# Antibody Fv designs against quinol monooxygenase YgiN

The target was quinol monooxygenase YgiN from Microbulbifer, possibly a single domain of it: MDGYTVSVVFEANNDQVEEMEEVVKDVYLPSIRESGMREYRWYRSRQNPNTFLLFMTWDSQAAFQAHVNTPHIQKAEADFVSKGILVKPAPESYWQYIKP

The starting Fv, with its heavy chain (HC) and light chain (LC) each numbered sequentially: VH: EVQLVESGGDLVKPGGSLKLSCAASGFTRPPIGESWVRQTPDKRLEWVATIDNYDGKTYYPDSVKGRFTISRDNAKNTLYLQMSSLKSEDSAMYYCARFIFTFKEITRYWGQGTLVTVSA VL: DIVMTQSPSSLTVTAGEKVTMSCTSSQSNKKSERHNNLLTWYQQKPGQPPKVLIYWISYRYSGVPDRFTGSGSGTDFTLTISSVQAEDLAVYYCQNFHGNPQTFGGGTKLELK

All structures and binding outcomes here were computed, and none was checked by experiment.

## Design 1

HC R29K/P30K, in CDR-H1, was predicted to boost binding over the starting design. HC Lys29 kept the arginine's salt bridge to target Glu77 and added a hydrogen bond to the Val68 backbone. HC Lys30 lay against target Asn69 and Gln74 as proline had, but also made a backbone hydrogen bond to Asn69, plausibly using the amide hydrogen that proline lacks. This became the running best.

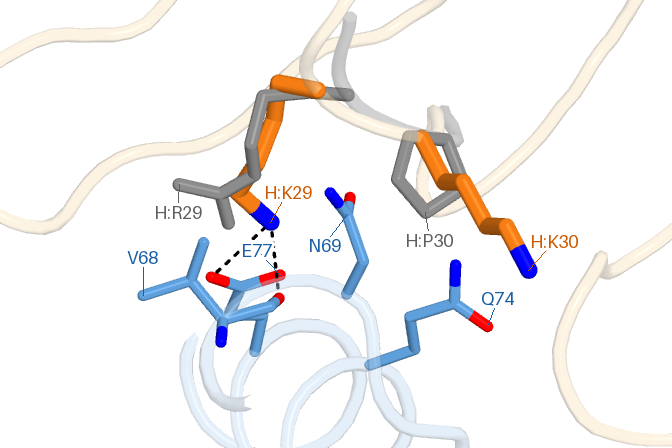
HC R29K/P30K beside target Val68, Asn69, Gln74 and Glu77, with old side chains gray, new ones orange and target residues blue. Each close-up shows one of several predicted models, with close polar atoms joined by dashes; the description keeps to bonds found in a majority of the models.

## Design 2

With HC K104S and LC N37K/G99L, predicted binding was stronger. LC Leu99 in CDR-L3 packed against target Ala78 and Val81, where glycine had only grazed Val81, and this added nonpolar contact may explain the gain. LC Lys37 kept a hydrogen bond to target Asn13 but lost Val87, while HC Ser104 stayed against target Pro91. All three replacements were carried forward.

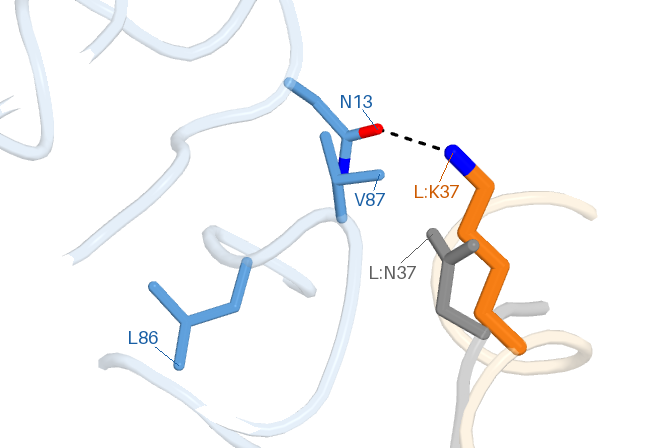
LC N37K with target Asn13, Leu86 and Val87.

## Design 3

HC F101W with LC W56L was expected to be a much weaker binder than the running best. HC Phe101 in CDR-H3 had rested on target Glu77, Phe80 and Val81, and LC Trp56 in CDR-L2 had covered the target loop from Leu86 to Pro89. The new complex could not be modelled reliably, so crowding at one site and lost coverage at the other were only possible explanations.

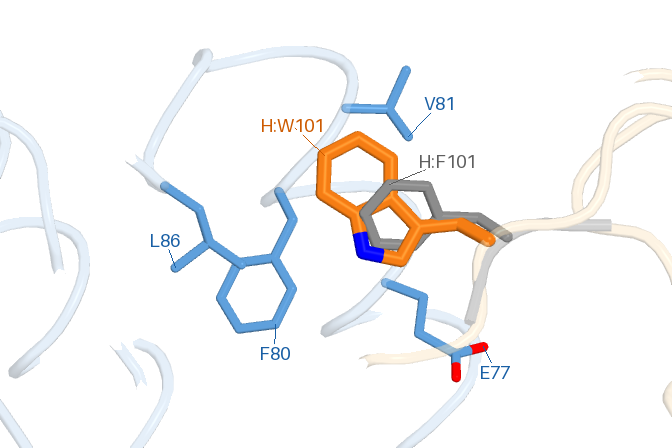
HC F101W with target Glu77, Phe80, Val81 and Leu86.

## Design 4

HC I32D/S104N with LC W56G was predicted to diminish binding sharply, and no dependable pose emerged. HC Ile32 had packed along the target helix at Gln74, Glu77, Ala78 and Val81, where aspartate would bring a negative charge close to Glu77. Glycine also removed the whole ring of LC Trp56.

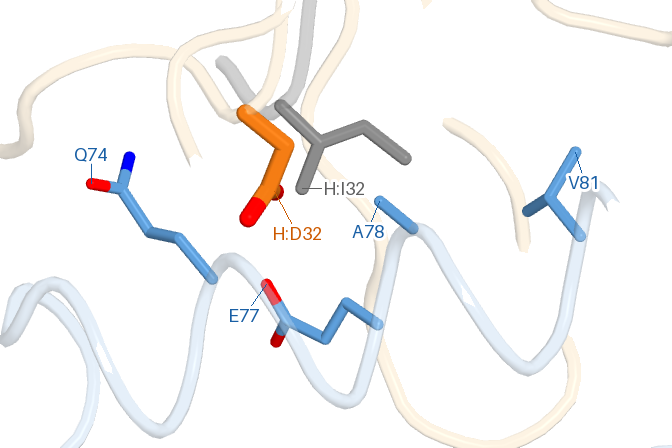
HC I32D, laid onto the earlier design's pose, with target Gln74, Glu77, Ala78 and Val81.

## Design 5

HC S104P with LC R34N was expected to hurt binding. LC Asn34 in CDR-L1 hydrogen-bonded to target Asn13 and Asp15, but gave up arginine's salt bridge to Asp15 and its bond to the Lys83 backbone. HC Pro104 still touched target Pro91, yet neighboring HC Phe103 lost its backbone bond to target Ala90, perhaps because proline constrained the loop.

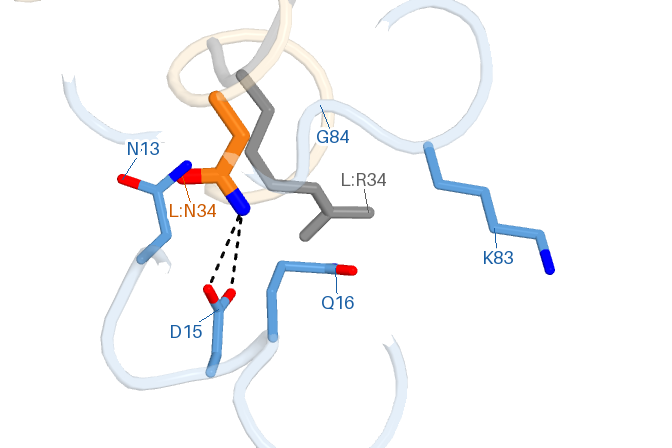
LC R34N with target Asn13, Asp15, Gln16, Lys83 and Gly84.

## Design 6

For HC I32N/S104W with LC K37S, predicted binding was far weaker. HC Trp104 spread over target Ala90, Pro91 and Glu92, hydrogen-bonding to the last. However, HC Asn32 traded broad helix packing for a hydrogen bond to target Glu77, and LC Ser37 no longer reached target Asn13. The new contacts apparently could not offset these losses.

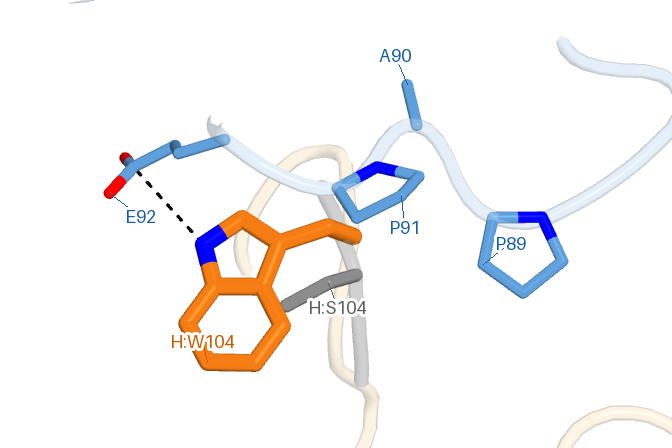
HC S104W with target Pro89, Ala90, Pro91 and Glu92.

## Design 7

LC S32A/P101S/Q102L was expected to be a weaker binder. None of these CDR-L1 and CDR-L3 positions touched the target consistently before or after, so the contacts did not explain the result.

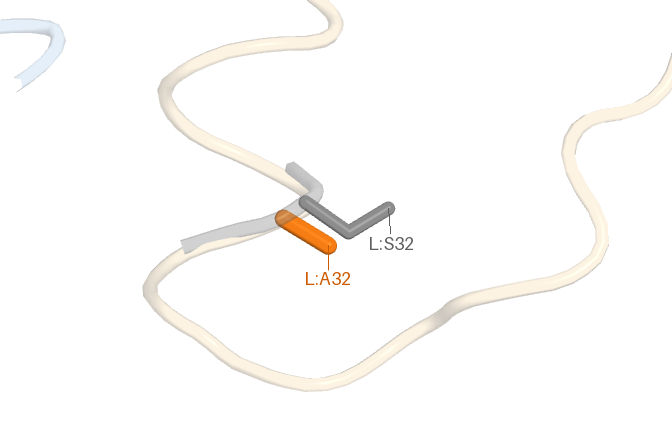
LC S32A, with no target residue near enough to draw.

## Design 8

HC F103R with LC H35F/L99F was predicted to diminish binding greatly. HC Arg103 kept the backbone bond to target Ala90 and formed a salt bridge with Glu92, but lost phenylalanine's packing on Glu77 and Phe80. A charged group probably suited this largely nonpolar site poorly. LC Phe35 lay along target Ser82 to Gly84 without histidine's hydrogen bond, and LC Phe99 left target Ala78 and Val81, only brushing Ser82.

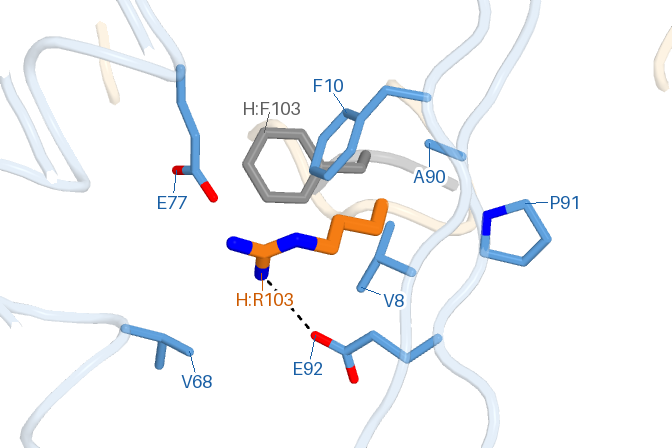
HC F103R with target Val8, Phe10, Val68, Glu77, Ala90, Pro91 and Glu92.

## Design 9

HC R108T with LC H35L was expected to help binding. LC Leu35 packed against target Lys83, replacing histidine's packing and hydrogen bond at Ser82, while HC position 108 made no lasting target contact in either form. Elsewhere, HC Phe103 gained target Val8, HC Ser104 shifted from Pro91 to Glu92, and LC Lys30 packed on Asp15, although some helix contacts were lost. The benefit may have come from this reseating, and the pair joined the running best.

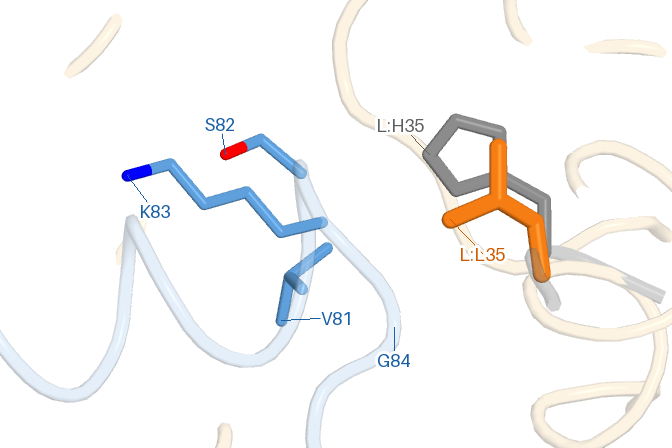
LC H35L with target Val81, Ser82, Lys83 and Gly84.

## Design 10

Predicted binding was much weaker with HC F103R/S104T and LC Y59V, which gave no trustworthy pose. The replacements removed the HC Phe103 ring from target Val8, Phe10, Glu77 and Phe80, and the LC Tyr59 ring from target Pro89. As in design 8, arginine at HC 103 was a plausible cause, though not an isolated one.

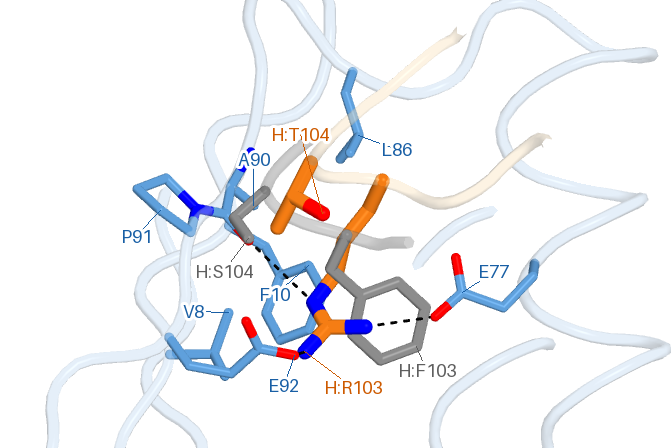
HC F103R/S104T with target Val8, Phe10, Glu77, Leu86, Ala90, Pro91 and Glu92.

## Design 11

LC L38R/Y59L was predicted to diminish binding. LC Arg38 retained leucine's contact with target Val81 and added hydrogen bonds to the Phe80 and Val81 backbone, while LC Leu59 stayed on target Pro89. However, the contacts with target Val8, Glu92 and Asp15 gained in design 9 disappeared, suggesting that the Fv had settled differently.

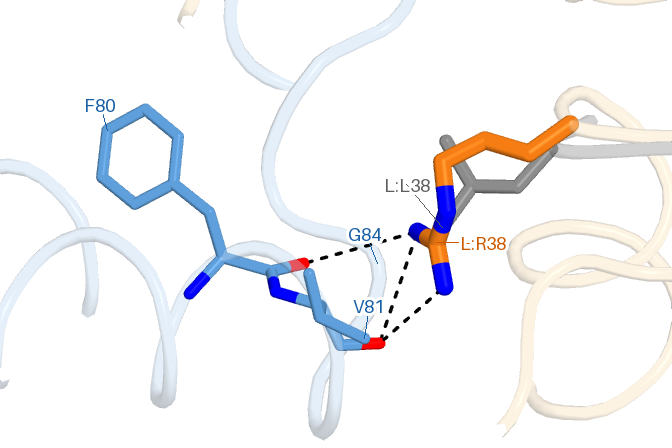
LC L38R with target Phe80, Val81 and Gly84.

## Design 12

HC E105H with LC L38F was expected to be a weaker binder. HC position 105 stayed clear of the target, and LC Phe38 touched target Gly84 as well as Val81. The ring may have displaced its neighbors, since LC Lys30 and Arg34 lost packing on target Asp15 and Asn13 respectively, and HC Phe103 lost Val8.

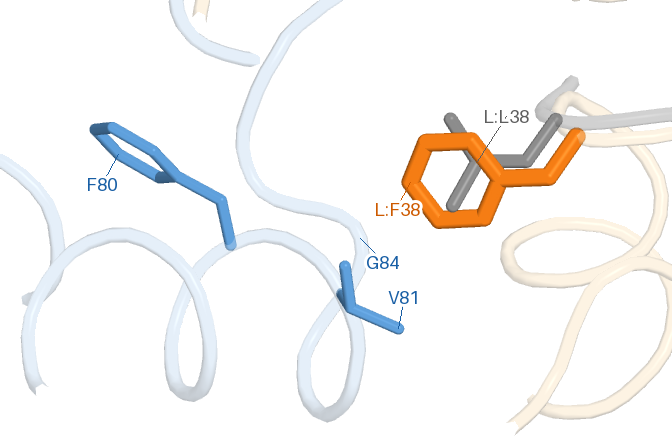
LC L38F with target Phe80, Val81 and Gly84.

## Design 13

With LC K30P/L38F/P101S, predicted binding was weaker. LC Phe38 again met target Val81 and Gly84, and LC position 101 remained outside the interface. LC Pro30 forfeited lysine's packing and salt bridge with target Asp15, a likely cost at this acidic loop.

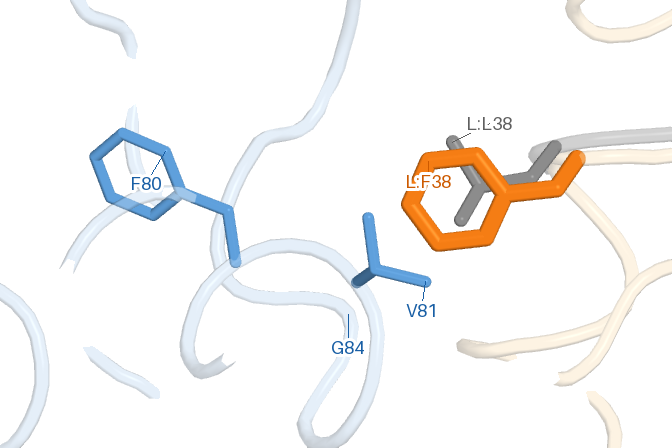
LC L38F with target Phe80, Val81 and Gly84.

## Design 14

LC R34S/K37L/Y59F was expected to hurt binding badly. LC Ser34 and Leu37 both lost steady contact with the target, and LC Lys30 also let go of target Asp15, dismantling the polar network around Asn13 and Asp15. LC Phe59 added target Lys88 to its Pro89 contact, which apparently could not compensate.

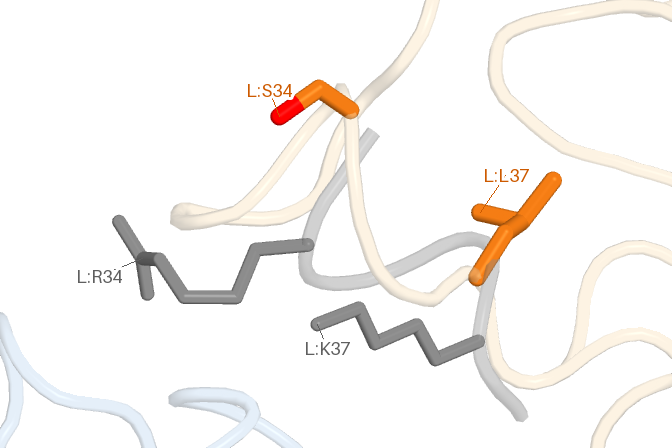
LC R34S/K37L, with the old binder laid onto the new pose and no target residue near enough to draw.

## Design 15

HC S104L with LC R34S/F97V was expected to be a far weaker binder. LC Ser34 managed a hydrogen bond to target Asp15, but the salt bridges from both LC 34 and LC Lys30 were gone. LC Val97 fell short of target Val81, which phenylalanine had reached, and HC Leu104 touched target Pro91 instead of Glu92. Lost charge pairing and lost packing probably both mattered.

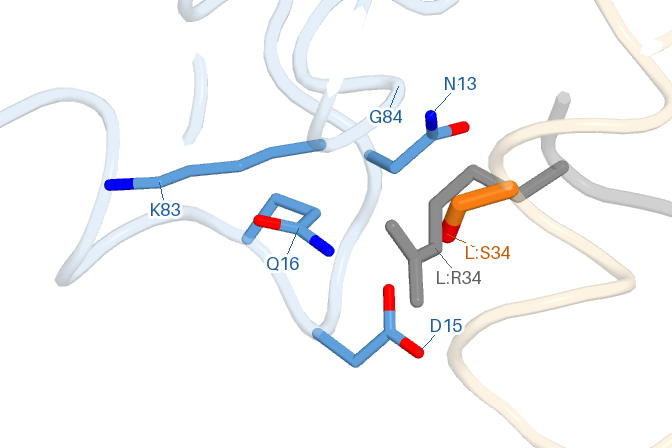
LC R34S with target Asn13, Asp15, Gln16, Lys83 and Gly84.

## Design 16

HC K30T with LC L38I was predicted to diminish binding. HC Thr30 kept the backbone bond to target Asn69 and added hydrogen bonds to Asn69 and Gln74, though it no longer packed on Asn69. LC Ile38 touched target Val81 as leucine had. These small differences offered no clear explanation.

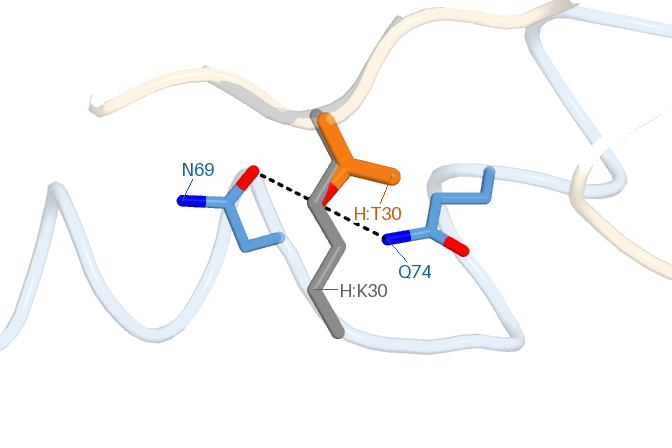
HC K30T with target Asn69 and Gln74.

## Design 17

HC Y54H/F101Y left predicted binding essentially unchanged. HC Tyr101 preserved the packing on target Glu77, Phe80 and Val81, and HC His54 in CDR-H2 added target Ala78 to its Lys75 contact. Meanwhile, LC Lys30 lost target Asp15 and HC Phe103 lost Glu77, so gains and losses may have cancelled. The pair was not carried forward.

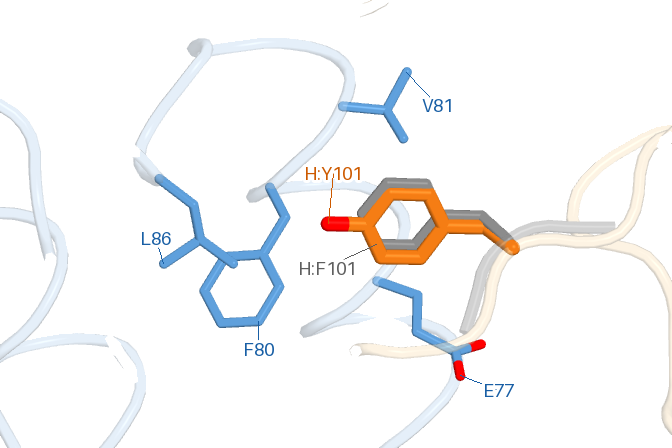
HC F101Y with target Glu77, Phe80, Val81 and Leu86.

## The resulting Fv

Design 9 was the best overall, carrying HC R29K/P30K/K104S/R108T and LC H35L/N37K/G99L. Its interface was modelled with confidence, and its predicted binding was much stronger than that of the starting design.

Its sequence: VH: EVQLVESGGDLVKPGGSLKLSCAASGFTKKPIGESWVRQTPDKRLEWVATIDNYDGKTYYPDSVKGRFTISRDNAKNTLYLQMSSLKSEDSAMYYCARFIFTFSEITTYWGQGTLVTVSA VL: DIVMTQSPSSLTVTAGEKVTMSCTSSQSNKKSERLNKLLTWYQQKPGQPPKVLIYWISYRYSGVPDRFTGSGSGTDFTLTISSVQAEDLAVYYCQNFHLNPQTFGGGTKLELK

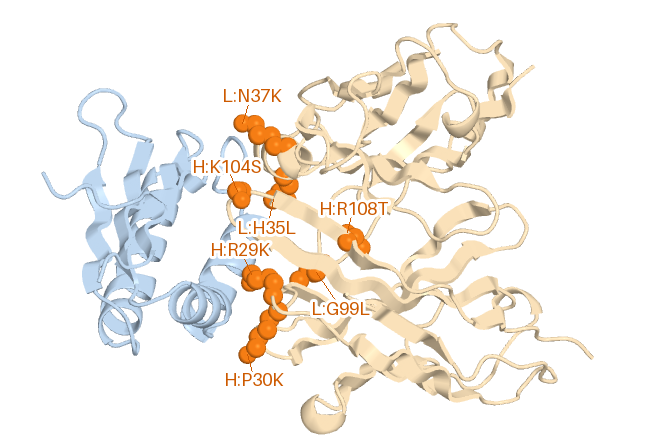
The whole final complex, with the target pale blue, the binder pale orange and side chains differing from the start as orange spheres.

## What the predictions favored

Replacements always came in groups, so these preferences were inferred rather than isolated.

At the center, the predictions favored nonpolar side chains: HC Phe103 against target Val8, Phe10 and Phe80, with its backbone bonded to Ala90, and HC Ile32, HC Phe101, LC Leu38 and LC Phe97 around target Val81. Tyrosine appeared tolerable at HC 101. The target's Leu86 to Pro89 loop was best served by the rings of LC Trp56 and Tyr59.

At the edges, they favored long, positive side chains: HC Lys29 for target Glu77, LC Lys30 and Arg34 for Asp15, and LC Lys37 for Asn13. The best design also had HC Lys30 backbone-bonded to target Asn69, LC Leu35 against Lys83 and a small serine at HC 104.

The predictions argued against polar side chains at HC 32, arginine at HC 103, and shortening LC Arg34, Lys37 or Trp56. Every design that replaced LC Leu38 or HC Ser104 also fared worse. Extra hydrogen bonds were no guarantee of stronger predicted binding, particularly when existing packing or salt bridges were lost.